Substitutions in a minibinder against a bacterial ArsR family regulator

The target is a bacterial DNA-binding transcriptional regulator of the ArsR family.

Target sequence: MKTALGALGALSHESRLAAFRQLVQAGPDGMSVGELREKLELPPATLTAHLNVLRGASLVHDQREGRVIRVRANYLQMNALLAYLTENCCAGVETCTPAAACTPRPKGARR

Starting binder sequence: PSEEEIKELAKEIAKFVDSLAKGNPKLKKAREEVKELKKEVMEKGSEEAVRKARRIAAKAFRKFMFGN

Folding the sequences together gives this model.
């Protein structure tokens, strides 16, 4: 519950939702901060603040690549949020229906 | 979960769905439904209402992320 509340709060902003969606759609390799900023057309300080909120909720991870910072979506945290939202709030007496597997395909995969 | 936790969750779900709806007009009904469910949770502490709000939020989030 507390982890889910953190993720909900972090995603309860239009710009943070847009940033997260871009990172998820980019696939496992993510995007550099510069690429993300250009795509979203956000001021650098604004994007930095939003990424800090997403990172605090474990929705994204940074990876240094020399002088460039690459940001990746945390698909496990996204799937955990979705699982929480589709299940009862407690593992009580109700029958839990397994959430449909909702894993985005890697970028460039076609089948 | 305590009644306060249930009410806090309902508030956060409503904010979440409202934010989703700003980026997607197809989610206006979801926003309205969650607002009504939030009122029910705040008035009665209904666990059923918060569970329904959670499921609506999940569907709305999938639609926002993947556009089905």
């Amino acid at each position: 519950m507390k982890t889910a509340l953190g993720a909900l709060g972090a995603l309860s902003h239009e710009s943070r939702l847009a940033a997260f969606r871009q990172l998820v759609q980019a696939g496992p390799d993510g995007m550099s901060v510069g690429e993300l900023r250009e795509k979203l057309e956000l001021p650098p300080a604004t994007l930095t603040a939003h990424l800090n909120v997403l990172r605090g909720a474990s929705l994204v991870h940074d990876q240094r690549e020399g002088r460039v910072i690459r940001v990746r979506a945390n698909y496990l945290q996204m799937n955990a949020l979705l699982a929480y939202l589709t299940e009862n709030c407690c593992a009580g007496v109700e029958t839990c229906t397994p959430a449909a597997a909702c894993t985005p395909r890697p970028k460039g995969a076609r089948r | 979960p305590s009644e306060e936790e249930i009410k806090e969750l309902a508030k956060e779900i409503a904010k979440f769905v409202d934010s989703l709806a700003k980026g997607n007009p197809k989610l206006k009904k979801a926003r309205e439904e969650v607002k009504e469910l939030k009122k029910e949770v705040m008035e009665k502490g209904s666990e059923e209402a918060v569970r329904k709000a959670r499921r609506i939020a999940a569907k709305a989030f999938r639609k926002f992320m993947f556009g089905n």

All structures and changes in binding described here come from prediction, not experiment.

1. F61I alters a residue in the binder's third helix whose ring lies against target L11, M78, L81 and L82. The variant is predicted to bind about as tightly as the parent sequence, which is retained. Isoleucine only grazes L82, while binder E5, E8 and E12 pick up contacts with target M1, L5 and L8. These gains along the first helix may offset the loss of the ring.

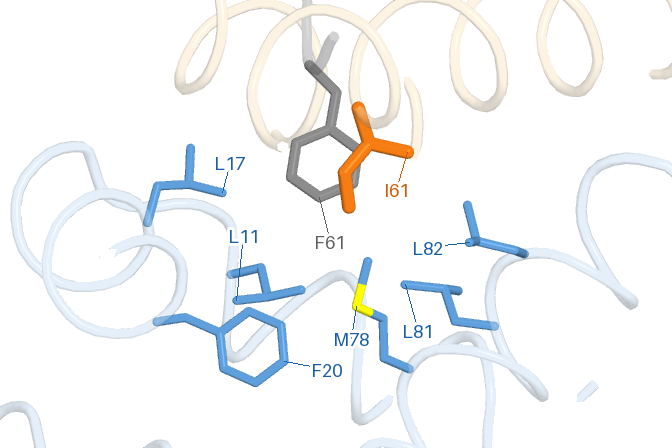
F61I beside target L11, L17, F20, M78, L81 and L82, with the old side chain in gray, the new one in orange and target residues in blue. Dashes in these pictures mark polar contacts in a single prediction; the text follows the consensus of the predictions, so the two can differ.

2. R54V, also in the third helix, replaces an arginine that hydrogen-bonds to the backbone of target Y84 and rests against Y84, L85 and N88. Predicted binding is weaker, so arginine stays. Valine touches only L85, and binder L9 and R51 lose their respective contacts with target Y84 and N88. A short, nonpolar side chain cannot supply the hydrogen bond, which probably contributes to the loss.

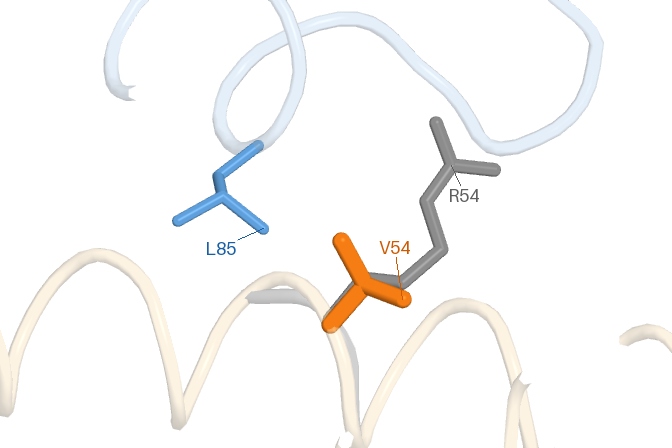
R54V near target L85, with the old binder laid onto the new pose.

3. R54H puts histidine in place of the same arginine, with its contacts to target Y84, L85 and N88. This variant is predicted to bind much as the parent sequence does and is not adopted. Histidine keeps those neighbors and makes a hydrogen bond to Y84, although binder L9 again loses that tyrosine. Polar contact from position 54 therefore seems to matter more than the L9 contact.

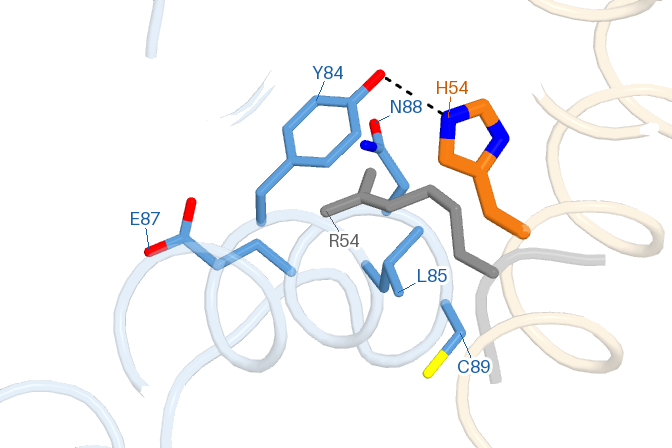
R54H with target Y84, L85, E87, N88 and C89.

4. L9T changes a leucine in the binder's first helix that leans on target Y84. Predicted binding is essentially unchanged, and the parent sequence stands. The smaller, more polar threonine just brushes target L5 and Y84, another sign that close packing here contributes little.

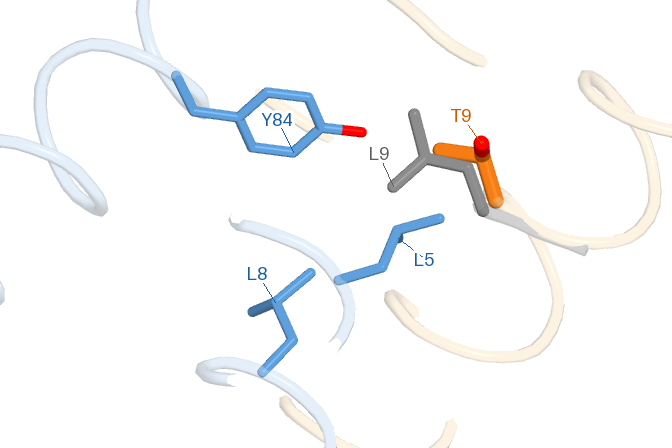
L9T with target L5, L8 and Y84.

5. R54I exchanges the arginine that hydrogen-bonds to target Y84 for isoleucine. The variant is predicted to bind more weakly and is set aside. Like valine, isoleucine touches only target L85, and the contacts of binder L9 with Y84 and binder R51 with N88 disappear. Extra hydrocarbon apparently cannot replace a polar group where this target helix ends, though the branching that both residues share near the backbone may also be unfavorable.

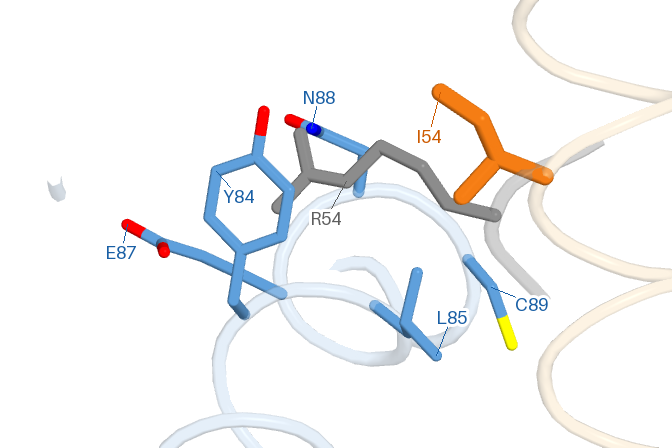
R54I with target Y84, L85, E87, N88 and C89.

6. F16Y adds a hydroxyl to a first-helix ring that sits against target L8 and L11, in a residue that also makes a backbone hydrogen bond with target S12. Weaker binding is predicted, so phenylalanine is kept. Tyrosine preserves these interactions; elsewhere, binder F61 loses target L11, while binder E5 and E8 gain target M1 and L5. Similar shifts were harmless in F61I, so the contacts do not explain the result. One possibility is the cost of burying a hydroxyl among leucines.

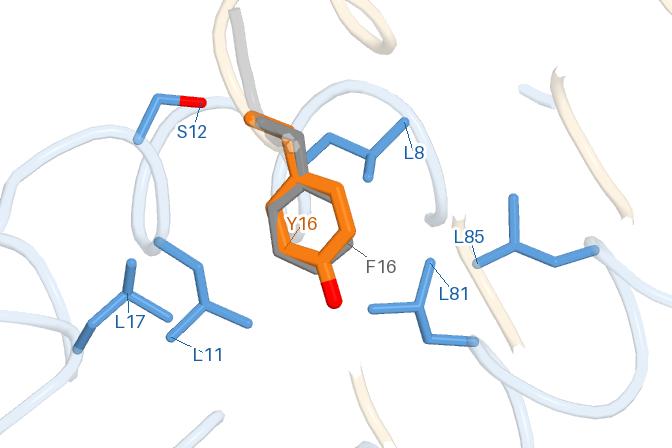
F16Y with target L8, L11, S12, L17, L81 and L85.

7. K15N replaces a first-helix lysine that makes only glancing contact with target S12. The prediction shows no appreciable change in binding, and the substitution is not carried forward. Asparagine touches S12 just as lightly, suggesting that neither the length nor the charge of lysine is needed.

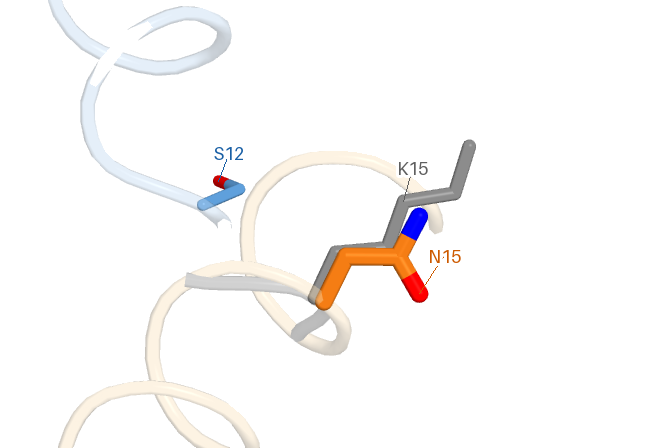
K15N beside target S12.

8. M65I, in the third helix, changes a methionine that nestles against target F20, R21 and V24 and has a backbone hydrogen bond with target Q25. The variant is predicted to bind about as well as the parent sequence, which remains in place. Isoleucine reproduces these contacts, so the patch seems to accept either hydrophobic shape. Binder R51 loses target N88 at no evident cost.

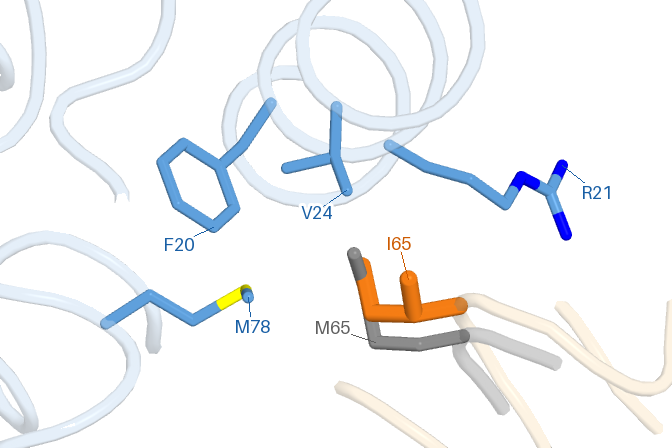
M65I with target F20, R21, V24 and M78.

9. L9I swaps the binder leucine lying against target Y84 for its isomer. Binding is predicted to stay about level, and leucine is retained. Isoleucine only skims target L5 and Y84, and binder R51 slips away from target N88. As with threonine, a looser fit at position 9 appears to be tolerated.

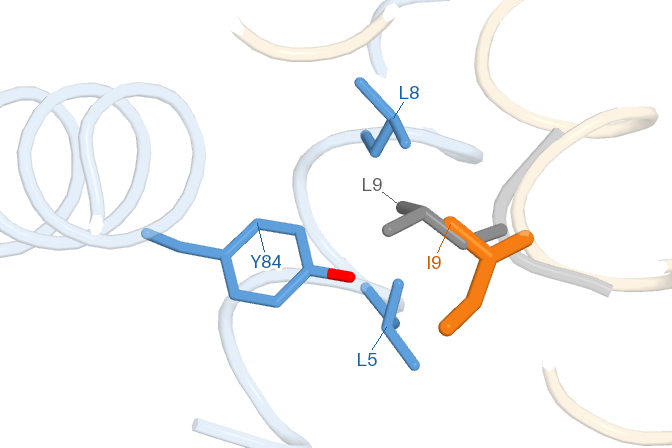
L9I with target L5, L8 and Y84.

10. E5G removes the side chain of a first-helix glutamate that has no persistent contact with the target. Predicted binding hardly moves, so the parent sequence is unchanged. Glycine makes no lasting contact either, and any cost from its poor helix-forming tendency does not show in the outcome.

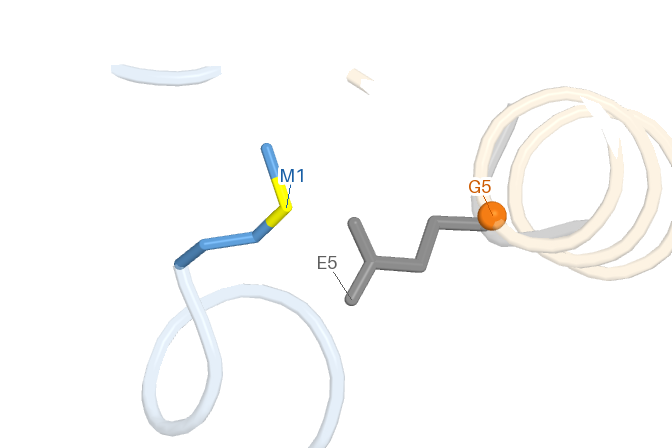
E5G near target M1.

11. K22R changes a first-helix lysine that lightly touches target E14. The variant is predicted to bind neither more tightly nor more weakly and is not taken up. Arginine makes fuller contact with E14, though no salt bridge appears. Binder R51 and R54 gain target E87, and R51 loses target N88. These changes, probably at the exposed rim of the interface, seem to bring no net benefit.

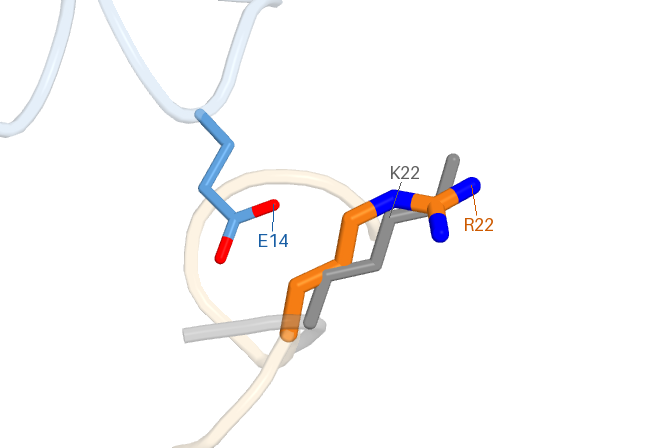
K22R beside target E14.

12. L20F places an aromatic ring at a first-helix position where leucine meets target L17. This variant is predicted to bind much more weakly and is discarded. Phenylalanine still touches L17, but binder S19 shifts a hydrogen bond from the backbone of target S12 to that of L11, and binder F61 loses target L11 and M78. With changes on both helices, the likely explanation is that the larger ring crowds the site and disturbs how the binder sits.

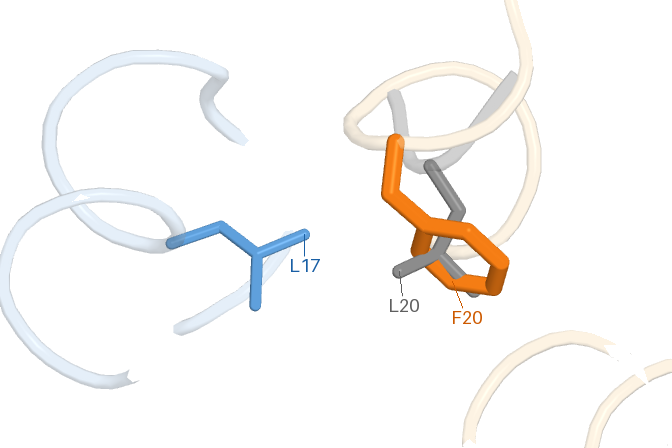
L20F beside target L17.

13. F64I replaces a third-helix phenylalanine that lies against target L17 and R21 and has a backbone hydrogen bond with R21. Predicted binding is comparable to that of the parent sequence, which is kept. Isoleucine retains only the hydrogen bond. Binder S19 loses its bond to the backbone of target S12, while binder E5 and E12 gain target M1 and L8, perhaps in compensation. Since this variant tolerates losing the S19 bond, that loss alone is unlikely to explain L20F.

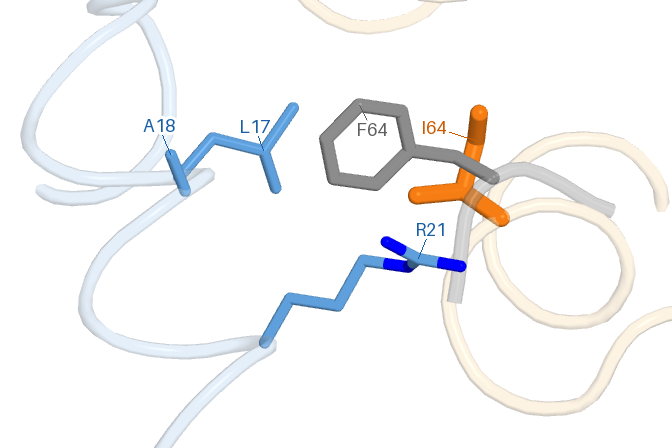
F64I with target L17, A18 and R21.

14. R54K substitutes lysine for the binder arginine that contacts target Y84, L85 and N88. The variant is predicted to bind more tightly and becomes the parent sequence. Lysine keeps the hydrogen bond to the Y84 backbone and the packing against Y84 and L85, gives up N88, and forms a salt bridge with target E87. Its flexible chain probably lies along the hydrophobic residues while placing the amine near polar partners. This fits the series: side chains that hydrogen-bond to Y84 are tolerated or favored, and the nonpolar ones are not.

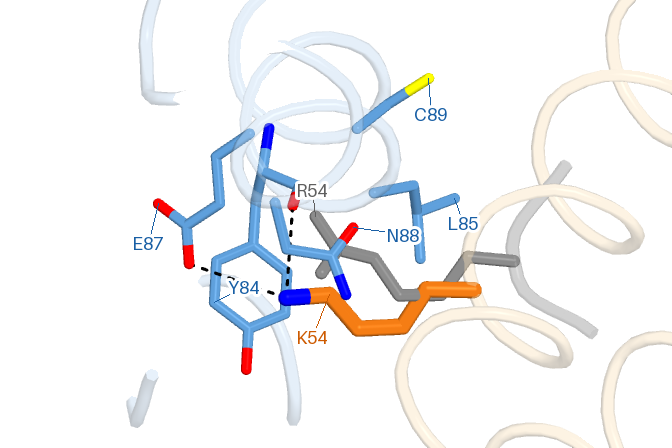
R54K with target Y84, L85, E87, N88 and C89.

15. P1Y, made with K54 in place, changes the proline at the binder's N-terminus, which only brushes target M1. Much weaker binding is predicted, so proline stays. Tyrosine makes closer contact with M1, and binder F66, at the other end of the chain, loses target M78. These small changes do not readily explain so large an effect.

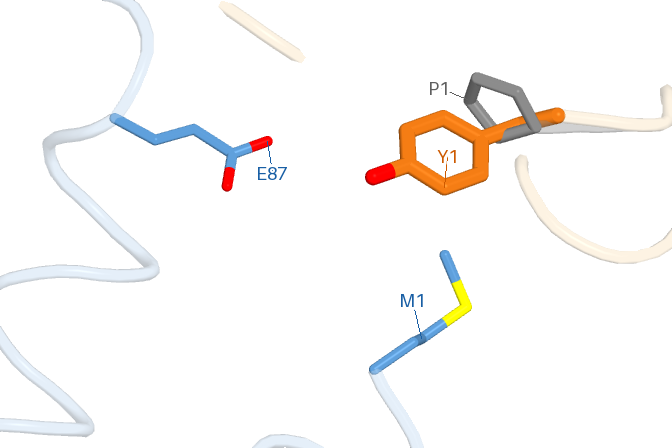
P1Y with target M1 and E87.

16. E12A shortens a first-helix glutamate that rests against target L5 in the parent sequence. This variant is predicted to bind more tightly, and the substitution is carried forward. Alanine contacts target L8 instead, and binder K15 settles against target S12. A small, helix-favoring methyl group probably suits this leucine-rich surface better than a carboxylate and may let the helices approach more closely.

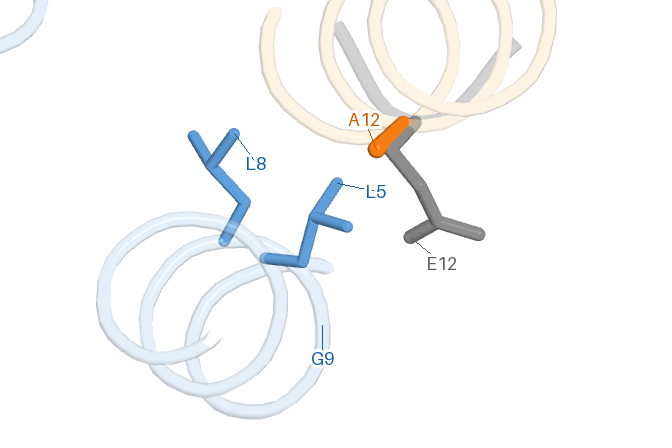
E12A with target L5, L8 and G9.

The best design of the run carries E12A/R54K. It is predicted to bind more tightly than the starting binder, and its interface is modelled with confidence.

Final binder sequence: PSEEEIKELAKAIAKFVDSLAKGNPKLKKAREEVKELKKEVMEKGSEEAVRKAKRIAAKAFRKFMFGN

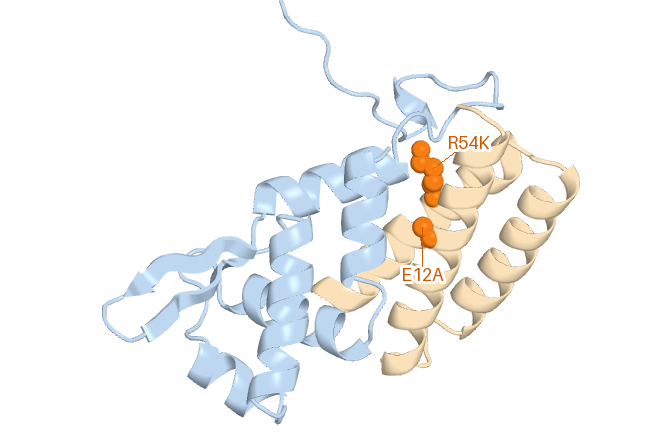
The whole final complex, with the target in pale blue, the binder in pale orange and the side chains that differ from the start as orange spheres.

For this target, the predictions favor two binder helices covering a largely hydrophobic surface, with polar contacts at its edges. On the first helix, they favor alanine at position 12 and phenylalanine at 16 against target L8 and L11, and leucine at 20 against target L17. Binder S19, never varied, hydrogen-bonds to the backbone of the target's S12 and H13 loop. On the third helix, F61, F64 and M65 cover target L11, L17, F20, R21, V24, M78 and L82, and each individually tolerates isoleucine. Position 54 is best served by a side chain that can lie against target L85 and hydrogen-bond to Y84, with lysine preferred. Its salt bridge to target E87 is not seen in the final model, so the hydrogen bond is the more consistent feature.

Binder positions 5, 9, 15 and 22 appear indifferent to the substitutions tried. The predictions argue against valine or isoleucine at 54, a ring hydroxyl at 16 and, most strongly, phenylalanine at 20 or tyrosine in place of the N-terminal proline.